The target is the nickel-responsive transcriptional regulator NikR from Methanobacterium spitsbergense: MSLPTKLLNKFDNMLGDRRYRSRSNGVQDAMKNYIEQYESINEIKGEEVGTIFILYDHHSRVLENIICIQNEYHMYINSVMHTHVTDNQSLEVIIVKGDIKYITNISDKLMGLNGVEEVKLTTILIDSK

The starting binder is a 118-residue nanobody: EVQLVESGGGLVQPGGSLRLSCTASGMTSDNYLIGWYRQAPGNQRELAATITSSGIIYYADSVKGRFTISRDKNTVYLQMNSLKPEDTAVYYCHLLIYEDGDPKIEYWGQGTQVTVSS

Predicted structure:
């Protein structure tokens, strides 16, 4: 597995801080936690409200793909904000509401787009009881 | 077969207003974006505003608060207020049709000149 050096360095520093015995052990735990989070989301009941932060290269035509995904999932999108952040990057913030399964589908599709640099999904469960 | 018919454009003084329209005929998809790109001399074509079939709207930062996009069935309108010389460009109607994970099919209008000059 080949990974960017800057990412590996940051990861190794975190492993030291958290007292992991090896990089292999740390990677294994990170993968397990990521999979468990995915599985836990699929078991949660009720509606969620959240934000999807999308950092993308605005010199790319990826914005059109982002908008297409938003149109496909329009019933879960409450509002959209768009702004330039740097000379090469723009930020879009999407307020989403609905079943977490579909909200995570939006986030997953966005992460797969060429030209999207980062996607962060944060949600709050609205407990109906 | 999809055809785009544009109208509007012209010469206007700074601070003036213009309204562009574009009618898309022959569309069979319910999943699309329609809107306006613009290209000033020597520059790349850039998105000015677009609206989806479900009503989601995007504006470029350079036109926010001055331009308003709206759609009535298969006709899209761009109301351009408080026009500046920097808005001088050829404005192209752009239709993007997106189907179930398939590559996008896009159509462009012939372009309409907007000139903002005193």
């Amino acid at each position: 597995m080949s990974l960017p050096t800057k990412l590996l360095n940051k990861f190794d520093n975190m492993l030291g801080d958290r007292r992991y015995r090896s990089r292999s052990n740390g990677v294994q735990d990170a993968m397990k936690n990521y999979i468990e989070q995915y599985e836990s989301i699929n078991e949660i009941k009720g509606e969620e409200v959240g934000t999807i932060f999308i950092l993308y290269d605005h010199h790319s035509r990826v914005l059109e793909n982002i908008i297409c995904i938003q149109n496909e999932y329009h019933m879960y999108i409450n509002s959209v904000m768009h702004t330039h952040v740097t000379d090469n990057q723009s930020l879009e913030v999407i307020i989403v509401k609905g079943d977490i399964k579909y909200i995570t589908n939006i986030s997953d599709k966005l992460m797969g787009l060429n030209g999207v640099e980062e996607v962060k999904l944060t949600t709050i469960l609205i407990d109906s009881k | 077969e999809v055809q785009l018919v544009e109208s509007g454009g012209g010469l206007v003084q700074p601070g003036g207003s213009l309204r562009l329209s574009c009618t898309a005929s022959g569309m069979t998809s319910d999943n699309y974006l329609i809107g306006w790109y613009r290209q000033a001399p020597g520059n790349q074509r850039e998105l000015a505003a677009t609206i989806t079939s479900s009503g989601i709207i995007y504006y470029a930062d350079s036109v926010k608060g001055r331009f308003t996009i709206s759609r009535d069935k298969n006709t899209v309108y761009l109301q351009m207020n408080s026009l500046k010389p920097e808005d001088t460009a050829v404005y192209y109607c752009h239709l993007l049709i997106y189907e179930d994970g398939d590559p996008k099919i896009e159509y462009w209008g012939q372009g309409t000149q907007v000139t903002v000059s005193s």

The site comprises a helical stretch of NikR from Arg61 to His74, the loop residue Ile77, and the strand residues Val80, His82 and His84. Numbering is sequential along each chain rather than following an antibody scheme. All structures and outcomes here are computed predictions, untested by experiment. Each round modifies the current lead, initially the starting nanobody.

Round 1. Binder Tyr58, in CDR2, rests against NikR's Leu63, Ile67 and His82. True or false: with Tyr58Met, the nanobody no longer binds as well as the current lead.

Prediction: True, it is expected to bind less well, so Tyr58 stays. No reliable pose emerges, but a flexible methionine may cover this largely nonpolar patch less effectively than a flat ring.

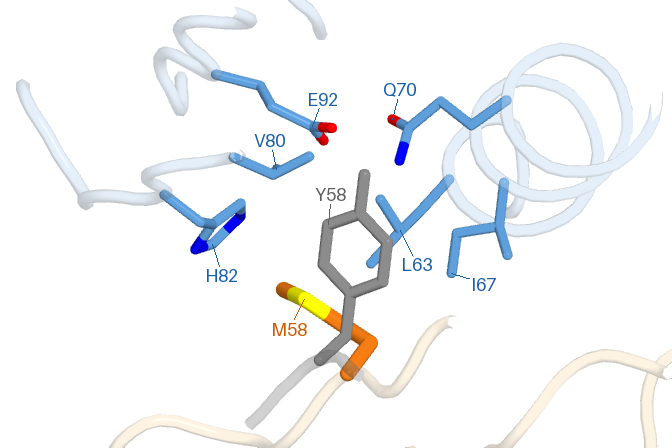
Tyr58Met near target Leu63, Ile67 and His82, with the old side chain gray, the new one orange and target residues blue. The close-ups each come from a single predicted structure, whose polar contacts are dashed; the text counts only contacts that most of the models share.

Round 2. In CDR1, binder Leu33 lies against Ile67 and Cys68 of the target helix. Would the Leu33Tyr variant outcompete the current lead?

Prediction: No, it would be expected to lose by a wide margin, and it is dropped. The nanobody cannot be placed with confidence. Tyrosine is probably too bulky for the space against the helix.

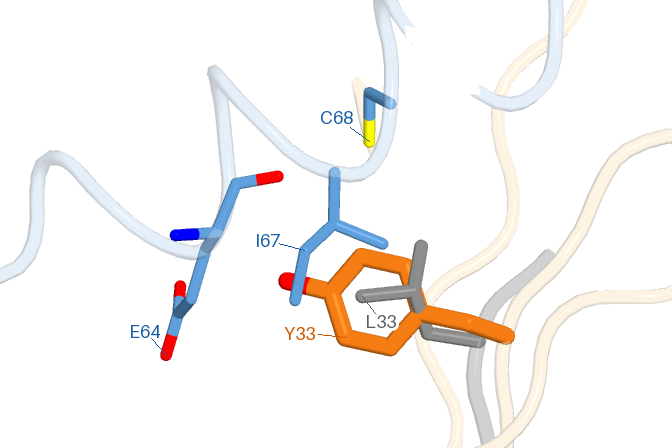
Leu33Tyr with target Glu64, Ile67 and Cys68.

Round 3. Binder Ile56, in CDR2, leans on target Gln70. In your view, does Ile56Leu make the nanobody stick better?

Prediction: No, modelled binding stays roughly where it was, and the lead keeps Ile56. Leucine meets the same Gln70, so these equally sized hydrophobic side chains appear to do the same job.

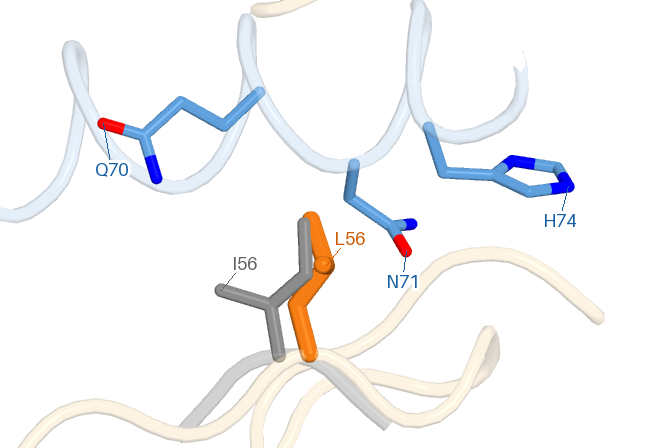
Ile56Leu with target Gln70, Asn71 and His74.

Round 4. Binder Thr52, in CDR2, sits against target Asn71 and hydrogen-bonds to it. Could you say whether the nanobody attaches better after Thr52Ser?

Prediction: Yes, it is predicted to attach better and becomes the current lead. Serine keeps both interactions, while binder Leu33 gains contact with target Glu64, and binder Ile56 with target Ile67. Shedding a methyl group while retaining the hydroxyl may let the loops settle more closely onto the helix.

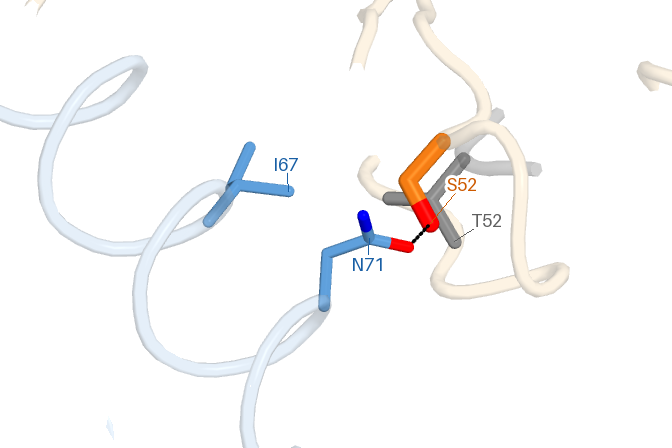
Thr52Ser with target Ile67 and Asn71.

Round 5. Binder Leu33 now contacts target Glu64 and Ile67. Which better describes the Leu33Ile variant: a stronger binder than the current lead, or a weaker one?

Prediction: A far weaker one as modelled, with no dependable pose, so Leu33 remains. Isoleucine matches leucine in size but branches nearer the backbone. Alongside the tyrosine result, this suggests that the position needs a particular shape as well as hydrophobicity.

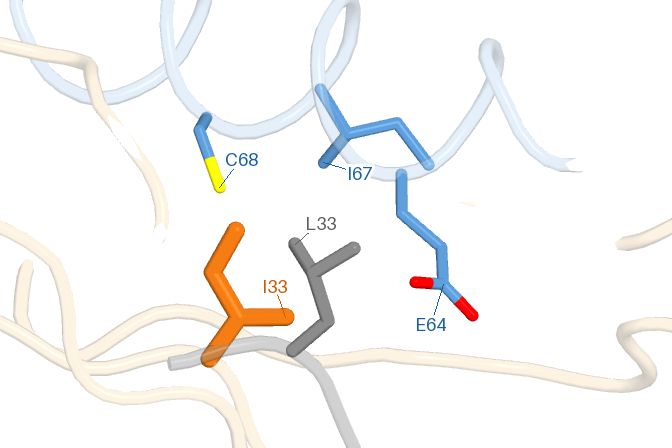
Leu33Ile with target Glu64, Ile67 and Cys68.

Round 6. In CDR2, binder Ser54 hydrogen-bonds to target Asn71 and touches His74. Binder Ile56 meets target Ile67 and Gln70, and binder Tyr58 covers target Leu63, Ile67 and His82. Is binding preserved in the Ser54Asn + Ile56Phe + Tyr58Phe variant?

Prediction: Computed binding is preserved and improved, and all three substitutions enter the lead. Asn54 retains serine's interactions, nestles against target Asn71 and adds a hydrogen bond to its backbone. Phe56 spreads across target Gln70, Asn71, His74, Ile77 and Val80, while Phe58 keeps Leu63 and His82. A ring reaching from helix to strand and an amide suited to pairing with asparagine could both help, but their effects cannot be separated.

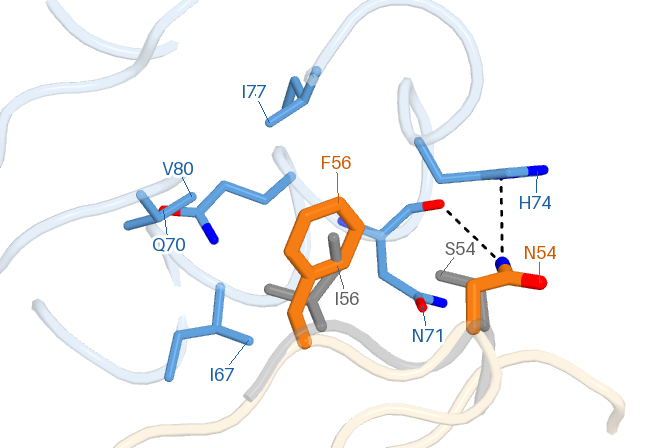
Ile56Phe + Ser54Asn with target Gln70, Asn71, His74, Ile77 and Val80.

Round 7. Binder Leu96, in CDR3, presses against target Glu64. True or false: with Leu96Val, the nanobody no longer binds as well as the current lead.

Prediction: False; it is predicted to bind about as well, and the lead is unchanged. The shorter valine only grazes Glu64. Binder Lys104 forms a salt bridge with that glutamate but also approaches the target's positive Arg61, so gains and losses may cancel.

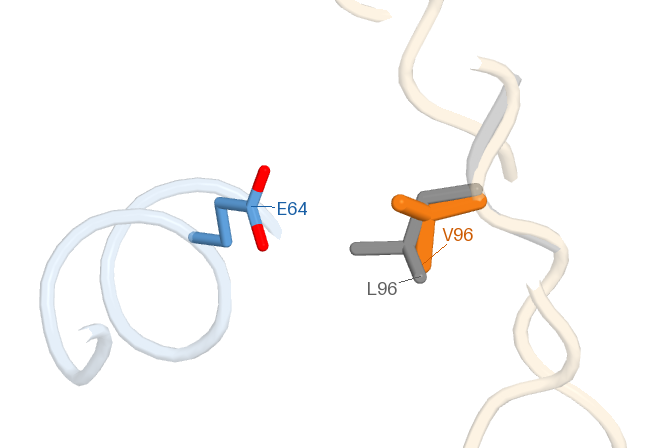
Leu96Val with target Glu64.

Round 8. Binder Asn31, in CDR1, makes only glancing contact with target Asn71. Would the Asn31Tyr variant outcompete the current lead?

Prediction: No, it would be expected to lose, so Asn31 is retained. Despite its size, tyrosine also just brushes Asn71. The contacts do not explain the decline.

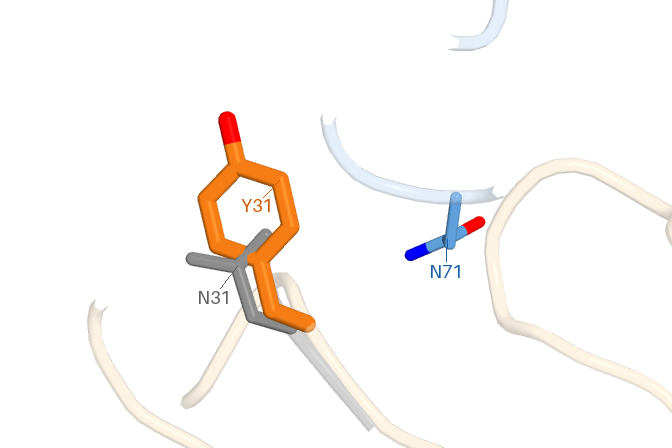
Asn31Tyr with target Asn71.

Round 9. Binder Ser52 and Asn54 hydrogen-bond to target Asn71, with Asn54 also touching His74. In CDR3, Gly101 makes a backbone hydrogen bond to target Glu72. Does Ser52Asn + Asn54Ser + Gly101Ala make the nanobody stick better?

Prediction: No, it makes predicted binding much worse and is discarded. There is no trustworthy pose to inspect. Since earlier leads tolerate Ser54, crowding by Asn52 is a reasonable suspicion, though unproven.

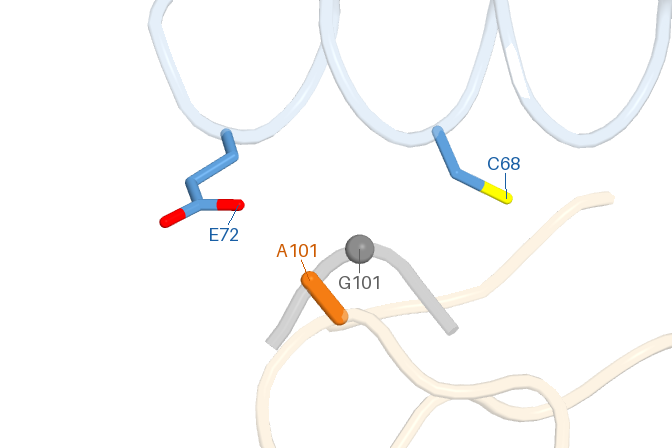
Gly101Ala near target Cys68 and Glu72, with the variant laid onto the earlier design's pose.

Round 10. Binder Phe58 lies against target Leu63 and His82. Can you say whether the nanobody attaches better after Phe58Asp?

Prediction: No, it is computed to attach far less well, with no convincing placement, and Phe58 stays. Aspartate probably removes useful packing and puts a charge beside a hydrophobic leucine. Together with methionine's result, this points to a preference for an aromatic ring.

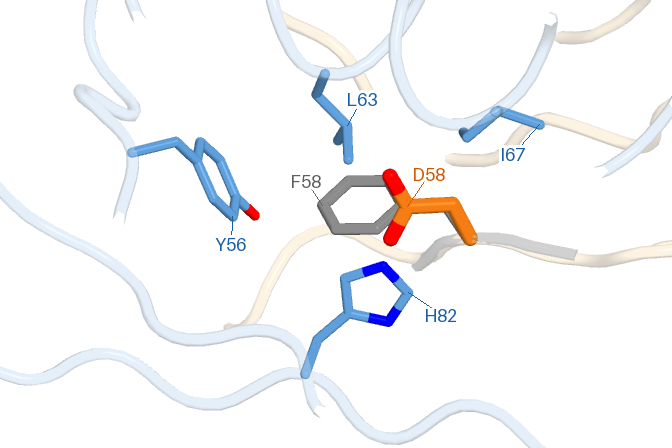
Phe58Asp near target Tyr56, Leu63, Ile67 and His82, with the variant superimposed on the earlier design's pose.

Round 11. In CDR2, binder Ser53 hydrogen-bonds to target Asn71, which binder Gly55 scarcely reaches. Binder Phe56 spans target Gln70, Asn71, His74, Ile77 and Val80. Is the Ser53Asn + Gly55Ala + Phe56Trp variant a stronger binder than the current lead, or a weaker one?

Prediction: A much weaker one as modelled, so none of these substitutions is kept. Asn53 still bonds to Asn71, Trp56 covers the same patch and adds a hydrogen bond to Gln70, and Ala55 makes no consistent contact. Binder Asp61 gains a hydrogen bond to target His82. However, binder Asn54 loses its backbone-mediated bonds with Asn71, Leu33 loses target Glu64, and binder Glu106 nears that negative charge. Replacing flexible glycine or enlarging its neighbours may distort CDR2.

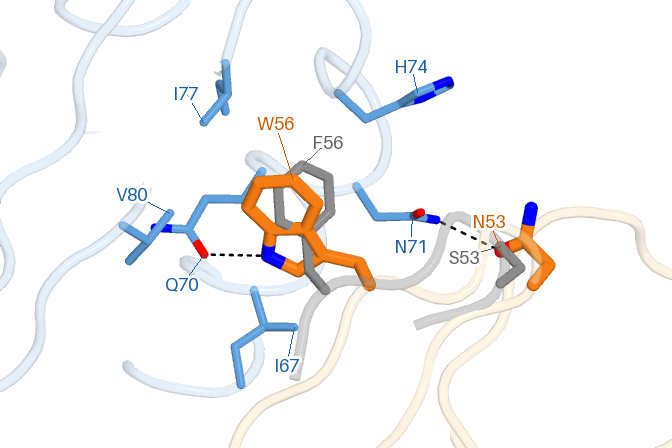
Phe56Trp + Ser53Asn with target Gln70, Asn71, His74, Ile77 and Val80.

Round 12. The backbone of binder Gly101 hydrogen-bonds to target Glu72. Is binding preserved in the Gly101Val variant?

Prediction: Yes, computed binding is essentially preserved, though the lead keeps glycine. Valine has no lasting contact with NikR, while binder Lys104 gains a hydrogen bond to target Asn65. The Glu72 bond seems either dispensable or replaceable.

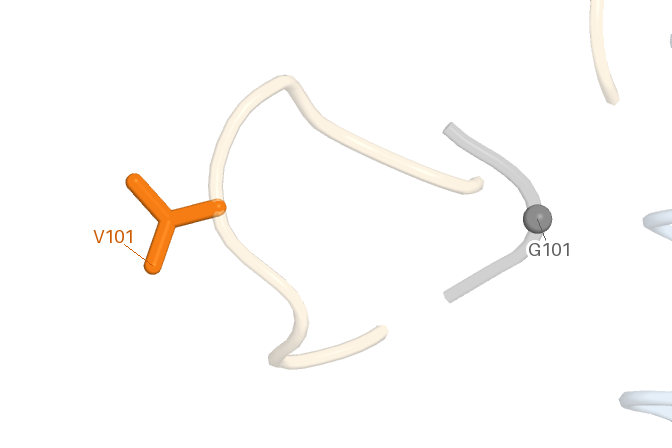
Gly101Val, with the old binder laid onto the new pose and no target residue near enough to draw.

Round 13. Binder Leu33 contacts target Glu64, Ile67 and Cys68, binder Leu96 also meets Glu64, and Gly101 bonds to target Glu72. True or false: with Leu33Tyr + Leu96Tyr + Gly101Leu, the nanobody no longer binds as well as the current lead.

Prediction: True, it is expected to bind far less well and is set aside. Its pose is uncertain. Leu33Tyr is very damaging alone in round 2 and could account for this, although the other substitutions may contribute.

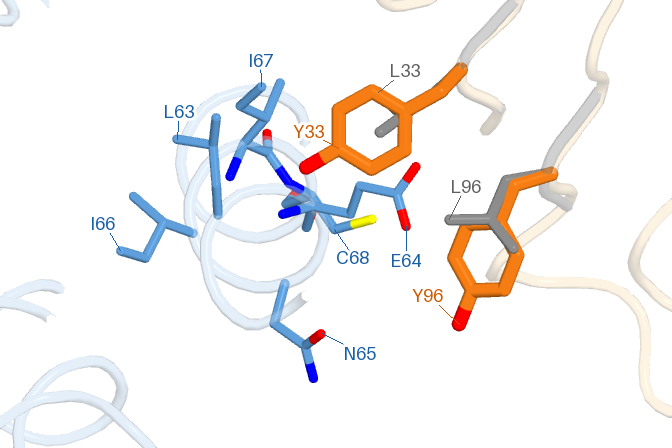
Leu33Tyr + Leu96Tyr along target Leu63 to Cys68, with the variant laid onto the earlier design's pose.

Round 14. Binder Ser53 bonds to target Asn71, while in CDR3 Leu96 and Pro103 rest on target Glu64 and Asn65, respectively. Would the Ser53Asp + Leu96Gly + Pro103Ser variant outcompete the current lead?

Prediction: No, it is predicted to lose heavily, with no reliable pose, and the lead stands. Adding glycine and removing proline could loosen CDR3, and aspartate could be costly to bury beside Asn71. No single cause is isolated.

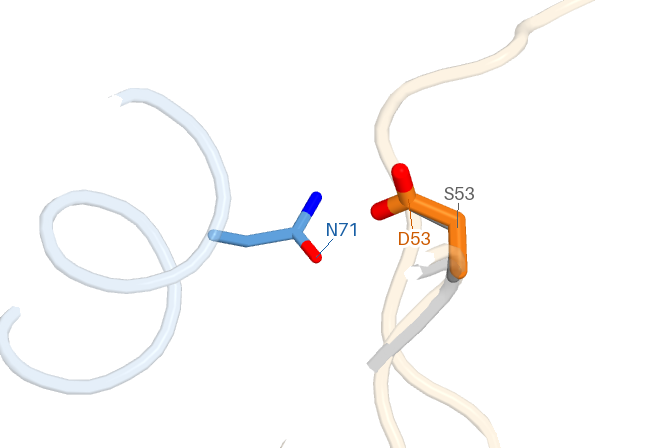
Ser53Asp near target Asn71, with the variant superimposed on the earlier design's pose.

Round 15. Binder Ser53 meets the target through its hydrogen bond to Asn71. What is your view: does Ser53Thr make the nanobody stick better?

Prediction: Yes, it improves modelled binding and joins the lead. Threonine also bonds to Asn71, so the contacts leave the gain unexplained. Its branched side chain might steady the loop.

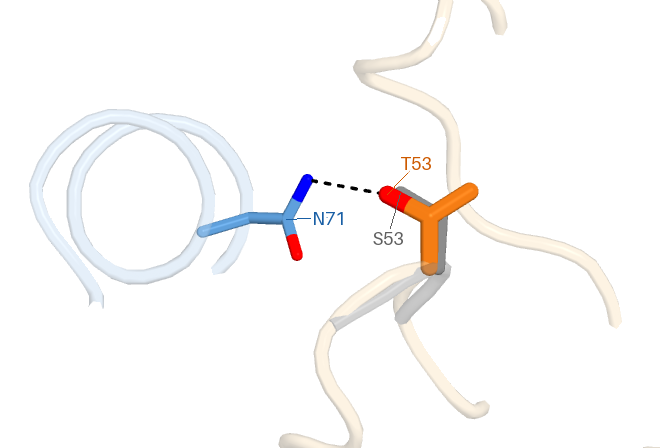
Ser53Thr with target Asn71.

Round 16. Binder His94, at the base of CDR3, only skims target Arg61 and Glu64. Could you say whether the nanobody attaches better after His94Tyr?

Prediction: No, it is expected to attach less well, so His94 stays. Tyrosine hydrogen-bonds to Arg61 and lies against Glu64, yet the added contact brings no net benefit. Perhaps shielding these charged residues from water costs more than it returns.

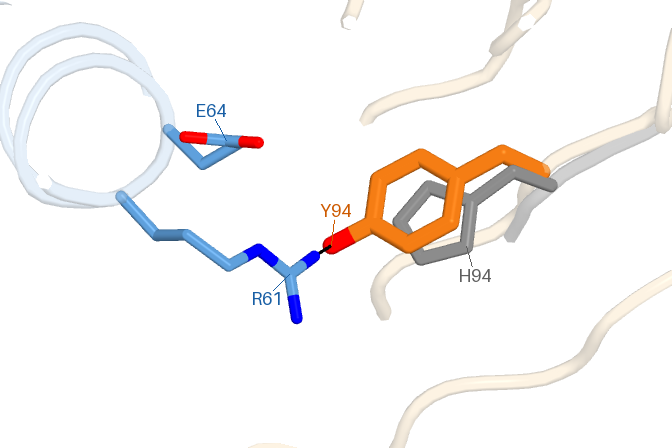
His94Tyr with target Arg61 and Glu64.

The best design overall comes from round 15 and carries Thr52Ser + Ser53Thr + Ser54Asn + Ile56Phe + Tyr58Phe. It has a confidently modelled interface and is predicted to bind far better than the starting nanobody.

Its sequence is: EVQLVESGGGLVQPGGSLRLSCTASGMTSDNYLIGWYRQAPGNQRELAATISTNGFIFYADSVKGRFTISRDKNTVYLQMNSLKPEDTAVYYCHLLIYEDGDPKIEYWGQGTQVTVSS

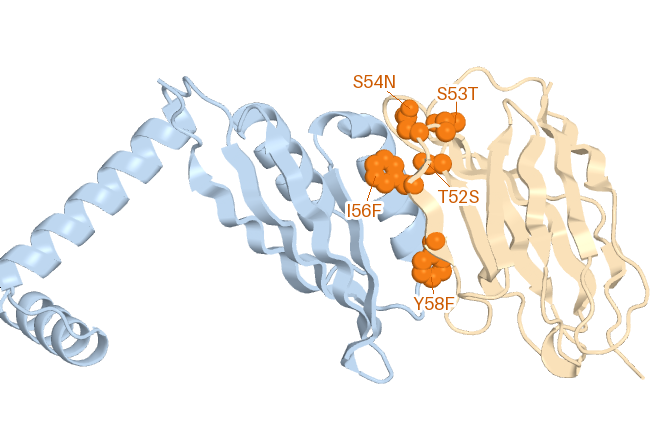
The whole final complex, with NikR pale blue, the nanobody pale orange and side chains that differ from the start as orange spheres.

For this target, the predictions favor a CDR2 that surrounds NikR's Asn71 with compact hydrogen-bonding side chains: serine at 52, threonine at 53 and asparagine at 54. Beside them, binder Phe56 bridges helix, loop and strand, and an aromatic ring at 58 covers target Leu63 and His82. Asn54 and the two phenylalanines are supported as a group. Against the helix, leucine is favored at binder position 33. At the charged end of the site, framework Tyr37 hydrogen-bonds to target Arg61 and Glu64, and binder Glu106 pairs with Arg61, though neither binder position is varied. Binder positions 96 and 101 each tolerate valine.

The predictions disfavor bulk or altered branching at binder position 33, loss of the ring at 58 (especially for a negative charge), and tyrosine at 31 or 94. They also caution against combinations that disturb the backbone hydrogen bonds around target Asn71, even when new contacts appear elsewhere.